# Designing a nanobody against a Klebsiella tail fiber assembly protein

The target is a tail fiber assembly protein from Klebsiella pneumoniae: MNELKYFISVDSASYVNGMFIAFNEQDEAKYKTQELIELSQSVFESVGPDSIYADGAVKQGAPRITQLDATQASAIQASLTDAAMQSISVLQLKLLAGRTLTDSEKNKLNTTLDYIDAVAAIDVNSAPDIIWPLCDDVG

The starting binder is a nanobody, numbered sequentially along its chain: QVQLQESGGGLVQAGGSLRLSCAVSGIPLDLLNMYWYRQAPGKQRELVAIIPVYGSANYADSAKGRFTISRDNTKNTVYLQMDNLKPEDTAVYYCNANHGGTSYWGQGTQVTVSS

Here is the predicted structure of the unmutated complex.
Amino acid sequence: MNELKYFISVDSASYVNGMFIAFNEQDEAKYKTQELIELSQSVFESVGPDSIYADGAVKQGAPRITQLDATQASAIQASLTDAAMQSISVLQLKLLAGRTLTDSEKNKLNTTLDYIDAVAAIDVNSAPDIIWPLCDDVG
Amino acid sequence: QVQLQESGGGLVQAGGSLRLSCAVSGIPLDLLNMYWYRQAPGKQRELVAIIPVYGSANYADSAKGRFTISRDNTKNTVYLQMDNLKPEDTAVYYCNANHGGTSYWGQGTQVTVSS
Repeated sequence: MNELKYFISVDSASYVNGMFIAFNEQDEAKYKTQELIELSQSVFESVGPDSIYADGAVKQGAPRITQLDATQASAIQASLTDAAMQSISVLQLKLLAGRTLTDSEKNKLNTTLDYIDAVAAIDVNSAPDIIWPLCDDVG
Repeated sequence: QVQLQESGGGLVQAGGSLRLSCAVSGIPLDLLNMYWYRQAPGKQRELVAIIPVYGSANYADSAKGRFTISRDNTKNTVYLQMDNLKPEDTAVYYCNANHGGTSYWGQGTQVTVSS
């Protein structure tokens, strides 16, 4: 049997805390007995830090503070900042070109800038006791 | 920029051992699902082992009991220890990382096992 099967486990808050590949029918039977969640290969490969499983899908959850050290926290801080900056990059270009933003665009710009400021203010040396700001309302 | 670089391949006699390394730059290793694949000439590429961001390593049947995947976060490097090598293990071995739905591949390292 050459077809692989892909499974995850989740914690009580629905965050992924285990990833498993069944290479044979015995592996598959074991994982199904444990009531693990079966995913397609592409969805399994999208799982990363702070992934959650909800409504039949894997989604990006808010960063968890448990088991983080300062180096990991610094990497997350940089990643969150970069993603937020990219989400407003077109708005920055419009302002540089002298264009007027709509009210919706102004709100997104300001909300995203406030988020970036909050992320930058986090003391990564407080890991693992970091409370990360949420950005799901902006994108 | 995320880059993966394999090393440690070579020619070895059957029954021997090799340790492959995959040095990762551009992102901390503990954020990644790391895989070893191999591809023999004229064959489809096959998954050998995974060390996921969460949980224990998993192994293909052909690797169980002989191969061990591990990681060293201080060196940002993943290893594949291959023991009791057989001629059918001859292949190009690739490390692979997945982050945020994006897949990264190394260039591969040749392993040749002589009888």

Every structure and every change in binding described here is a computed prediction, not a measurement.

## CDR1, CDR2 and the target around M19

Binding with L31I, in the binder's CDR1, is predicted to hold at about the starting level. Leucine rests against the target's P49, and so does isoleucine. This contact seems indifferent to where the hydrophobic side chain branches. The starting design remains the current lead.

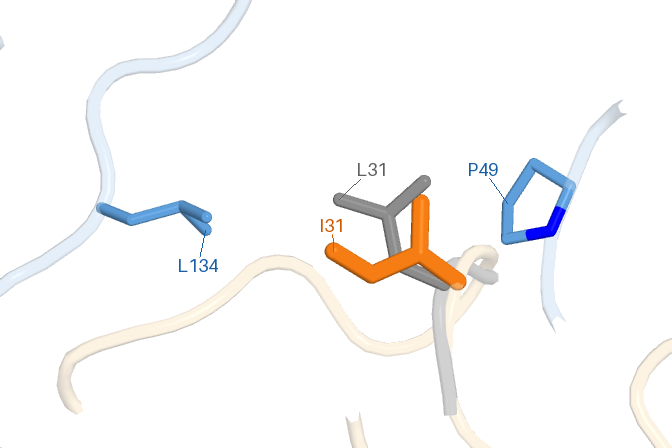
L31I near target P49 and L134, with the old binder laid onto the new pose, the old side chain in gray, the new one in orange and target residues in blue. Dashes in these pictures mark polar contacts in a single prediction; the description keeps to bonds found in a majority of the models.

In terms of predicted binding, P52K in CDR2 is a large step backward. Proline lies against the target's M19, whereas the lysine variant has no reliable binding pose. A long, charged side chain is probably a poor partner for methionine, and losing the proline ring may also loosen the loop. P52 stays.

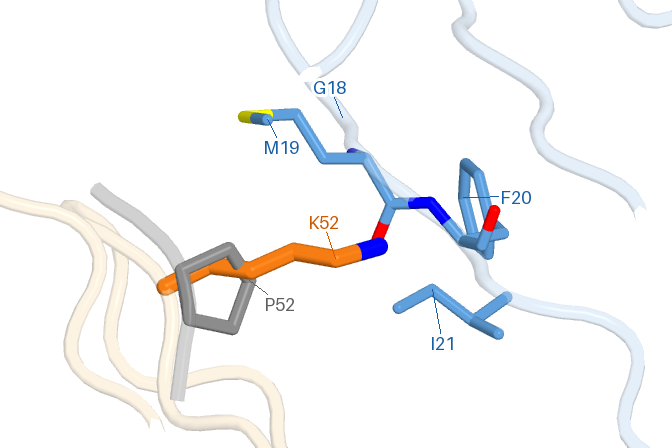
P52K laid onto the earlier design's pose, with target G18, M19, F20 and I21.

Carrying N33E in CDR1, the binder is expected to attach much less firmly. Asparagine touches the target's M19 and hydrogen-bonds to the backbone of V47, but with glutamate no convincing complex emerges. Glutamate is longer and cannot donate a hydrogen bond, and its charge may be unwelcome near the target's E45. The mutation is dropped.

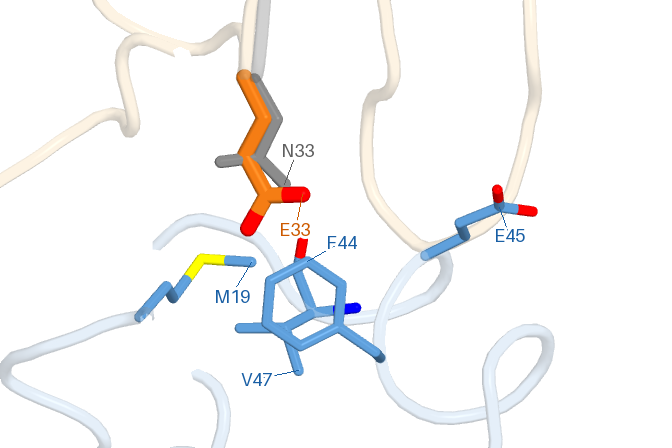
N33E laid onto the earlier design's pose, with target M19, F44, E45 and V47.

Once Y35N is in the sequence, modelled affinity is lower. The CDR1 tyrosine only grazes the target's I21, F44 and E45. Asparagine makes no lasting contact, and the binder shifts on the target. The ring may help seat the binder despite its light touch, and it is kept.

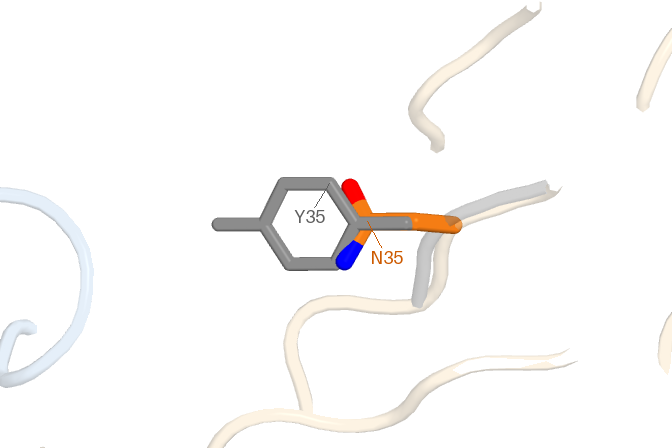
Y35N, with the old binder laid onto the new pose and no target residue close enough to draw.

## CDR2 along the target's strand

The next variant, N58L, is a major predicted regression from the current lead. Asparagine sits against the target's F20 and hydrogen-bonds to the backbone of I21. Leucine is similar in size but has no polar group, and the complex can no longer be modelled with confidence. This suggests that the position needs hydrogen bonding as well as packing.

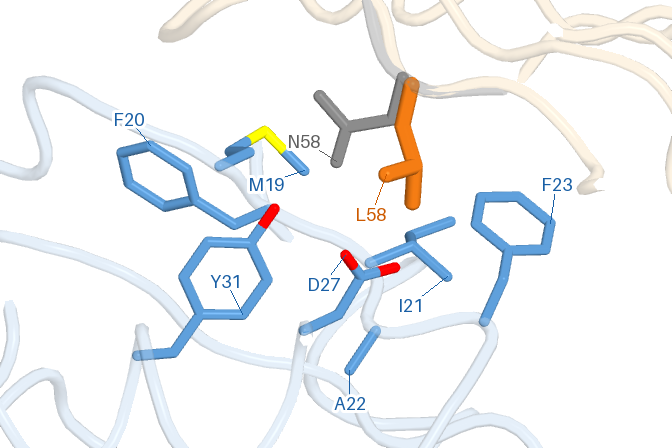
N58L laid onto the earlier design's pose, with target residues including F20, I21, D27 and Y31.

With N58H, the binder's computed hold is looser. Histidine keeps the F20 contact and forms hydrogen bonds to the target's Y31 and the backbone of M19, but gives up the bond to I21. Its polarity may be why it suffers less than leucine, yet the new bonds apparently do not make up for asparagine's fit. N58 is retained.

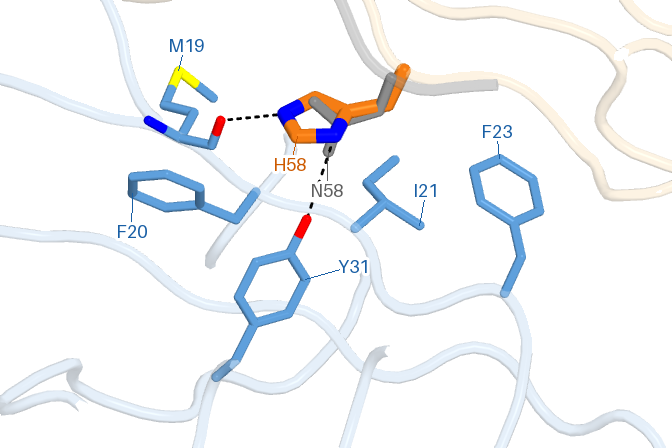
N58H with target M19, F20, I21, F23 and Y31.

Predicted binding with Y54Q improves. Tyrosine lies across the target's V16, N17, G18 and P49 and hydrogen-bonds to the backbone of D50. Glutamine packs against V16, N17 and M19 and bonds to the backbone of P49 instead. The main-chain hydrogen bond to M19 survives, and the binder's neighboring V53 gains contact with the target's V47. A slimmer side chain that is still polar may let the loop settle closer. This variant becomes the current lead.

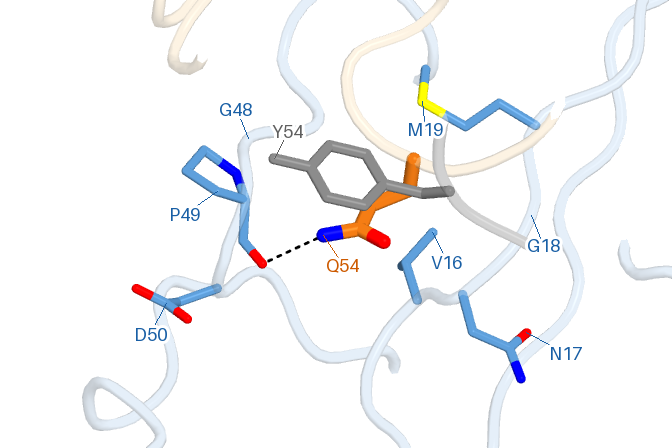
Y54Q with target residues including V16, N17, M19, P49 and D50.

## CDR3 and the target's C-terminal end

In modelled binding, H99R is an improvement over the current lead. Histidine has no stable contact with the target, and arginine only brushes its V138. The target's C-terminal stretch is acidic, so a long, positive side chain might be attracted there, but no salt bridge appears and the contacts alone do not explain the gain. H99R is carried forward alongside Y54Q.

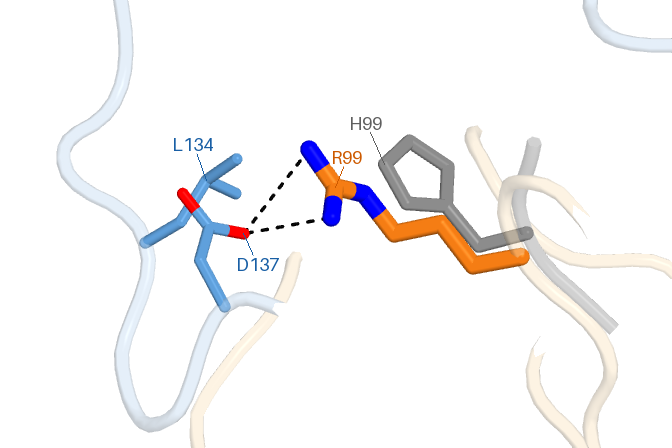
H99R with target L134 and D137.

## The tip and flank of CDR2

Carrying Q54L, the binder is predicted to attach far less firmly. Leucine keeps the main-chain bond to the target's M19 and packs against V16, M19 and P49. However, the N17 contact and the hydrogen bond to the P49 backbone disappear, as does the contact between binder V53 and target V47. Tyrosine and glutamine both offer a polar group to the target's backbone, and leucine's lack of one is a likely cause of the loss. Q54 stays.

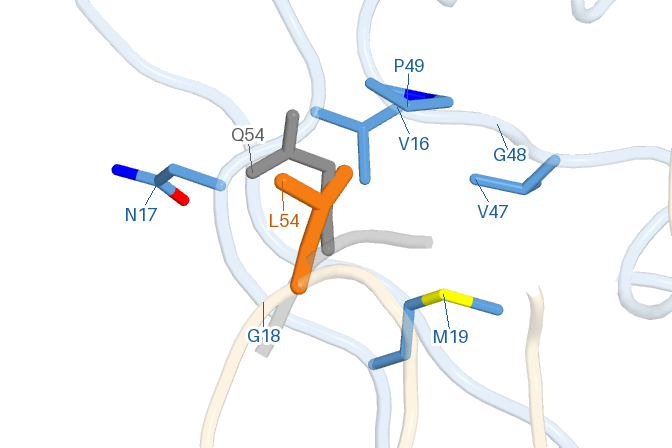
Q54L with target residues including V16, N17, M19, V47 and P49.

With Y59W in the sequence, expected affinity is much lower. Both rings make only glancing contact with the target's F23. The visible changes are elsewhere: binder V53 loses target V47, and binder Q54 no longer packs against target M19. The larger ring may disturb how CDR2 sits, so a residue that scarcely meets the target can still matter. Y59 is kept.

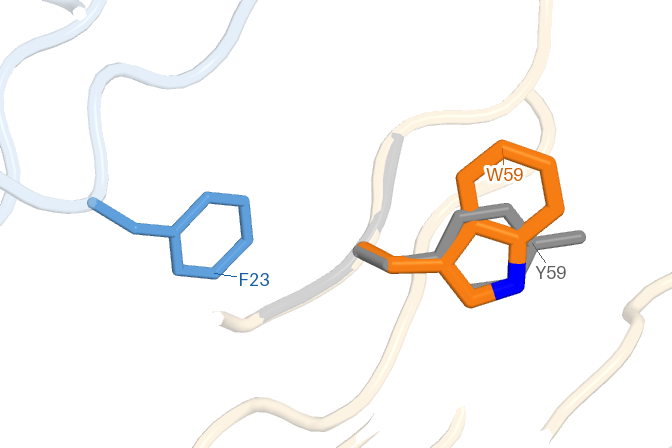
Y59W beside target F23, with the old binder laid onto the new pose.

## Facing target residues E45 to P49

N98S, in CDR3, is a predicted improvement on the current lead. Asparagine simply rests against the target's E45. Serine keeps that contact and adds a hydrogen bond to the E45 backbone, while the binder's pose shifts. The shorter side chain plausibly allows a closer approach with its hydroxyl well placed. N98S joins Y54Q and H99R in the current lead.

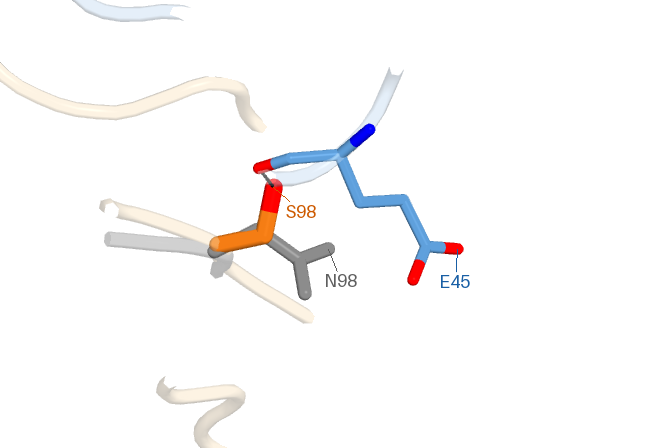
N98S beside target E45, with the old binder laid onto the new pose.

The modelled effect of N33F is a far looser hold. In the current lead, N33 touches the target's M19 and hydrogen-bonds to the backbone of both E45 and V47. Phenylalanine might suit methionine, but it is bulky and cannot make those bonds, and the variant finds no dependable pose. It is set aside.

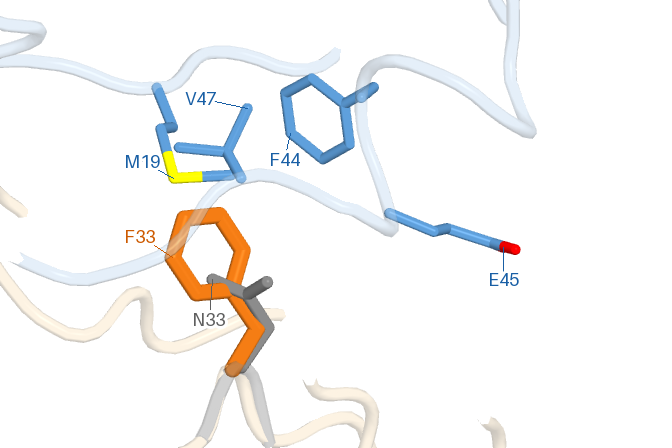
N33F laid onto the earlier design's pose, with target M19, F44, E45 and V47.

Computed binding with V53P worsens sharply. Valine lies along the target's V47, G48 and P49, whereas the proline variant cannot be placed on the target with confidence. Proline restricts the backbone and removes its amide hydrogen, and directly after the binder's P52 it may bend the CDR2 tip out of shape. V53 remains.

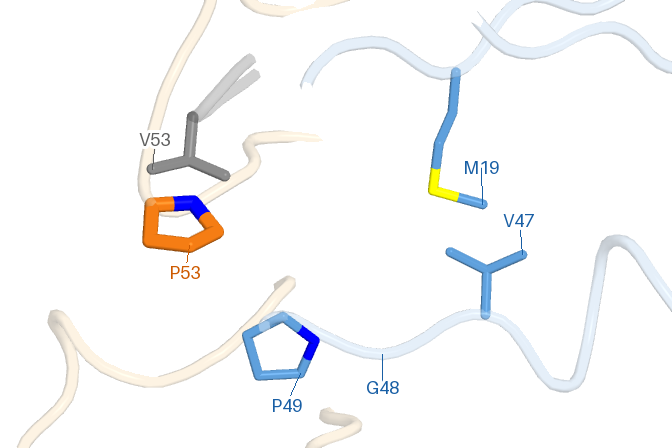
V53P with target M19, V47, G48 and P49.

For predicted binding, N33Y is a long step backward from the current lead. No trustworthy pose replaces the one in which asparagine meets the target's M19, E45 and V47. Tyrosine can donate a hydrogen bond, but only from the far end of a large ring. Taken together, glutamate, phenylalanine and tyrosine suggest that this site needs a short, neutral, polar side chain. N33 is kept.

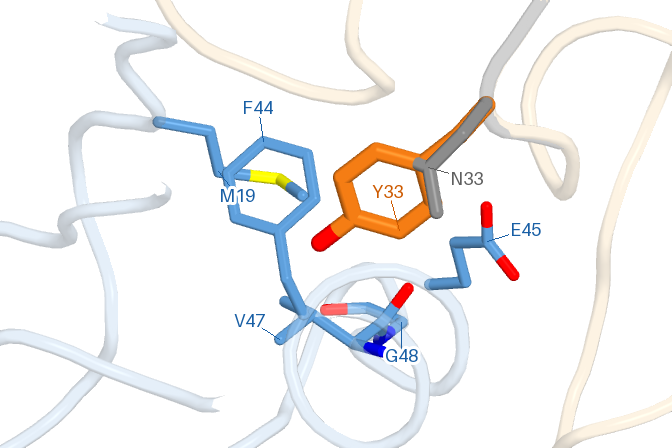
N33Y laid onto the earlier design's pose, with target M19, F44, E45, V47 and G48.

## The edges of the interface

Carrying G100T in CDR3, the binder is expected to attach about as firmly as before. Glycine skims the target's E45 and S46, and threonine skims S46 and V138. There appears to be room for a small side chain but little for it to grip. The current lead is unchanged.

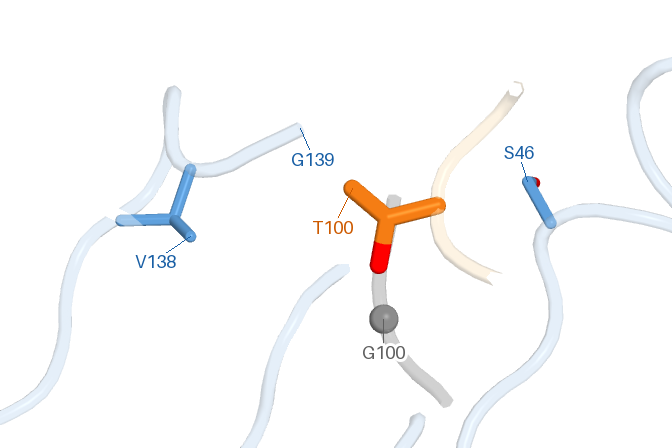
G100T with target S46, V138 and G139.

After P28T in CDR1, predicted affinity is essentially unchanged. P28 lies against the target's A75 in the starting design, but has no persistent contact in the current lead, and threonine makes none either. This part of the loop seems to contribute little, and the mutation is not adopted.

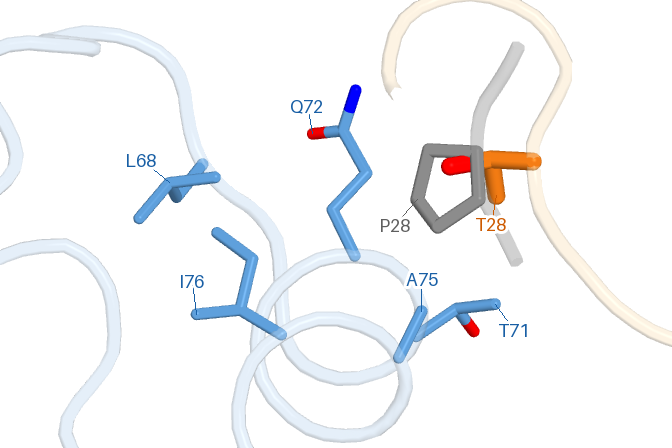
P28T with target L68, T71, Q72, A75 and I76.

G101L, in CDR3, is a modelled regression from the current lead. Neither glycine nor leucine engages the target steadily, so contacts do not account for the loss. Glycine may permit a backbone turn that leucine strains. G101 stays.

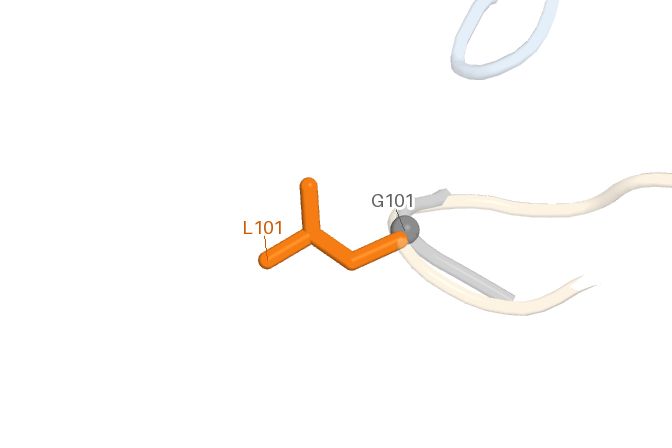
G101L, with the old binder laid onto the new pose and no target residue close enough to draw.

## What the target wants from a binder

The best design overall carries Y54Q, H99R and N98S. It has a confidently modelled interface and is predicted to bind far better than the starting nanobody.

Its sequence is: QVQLQESGGGLVQAGGSLRLSCAVSGIPLDLLNMYWYRQAPGKQRELVAIIPVQGSANYADSAKGRFTISRDNTKNTVYLQMDNLKPEDTAVYYCNASRGGTSYWGQGTQVTVSS

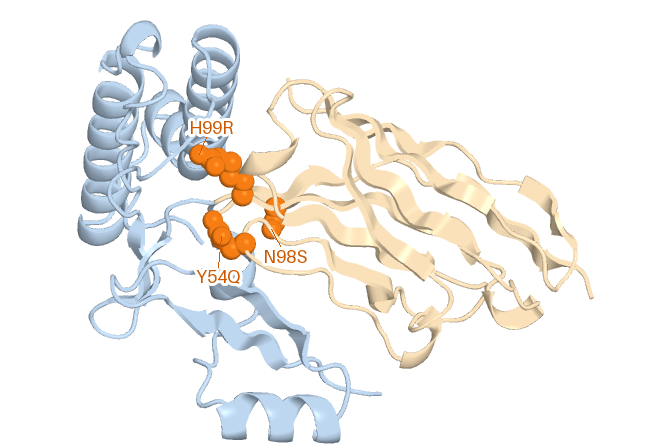
The whole final complex, with the target in pale blue, the binder in pale orange and the side chains that differ from the start as orange spheres.

The predictions favor neutral, polar side chains that reach the target's exposed backbone. Binder N33 bonds to target E45 and V47, Q54 to P49, N58 to I21 and S98 to E45. Size appears to matter along with polarity: asparagine is preferred at 33 and 58, glutamine at 54 and serine at 98.

Compact hydrophobic residues supply the packing. Binder P52 rests on target M19, V53 on V47 to P49, and I50 on I21 and F44. From the framework, L47 meets target L4, I21 and F23, A60 meets F23, D61 hydrogen-bonds to N24, and K64 forms a salt bridge with D27. Binder D61 also lies near the like charge of that same D27. I50 and these framework positions are untested, so their importance is inferred from the structure alone.

Where contact is light or absent, the predictions favor arginine at binder position 99, tyrosine at 35 and 59, and glycine at 101, while positions 28, 31 and 100 tolerate the modest changes tried. They argue against an aromatic ring or negative charge at 33, lysine at 52, proline at 53 and tryptophan at 59, and against trading the hydrogen-bonding side chain at 54 or 58 for a purely hydrophobic one.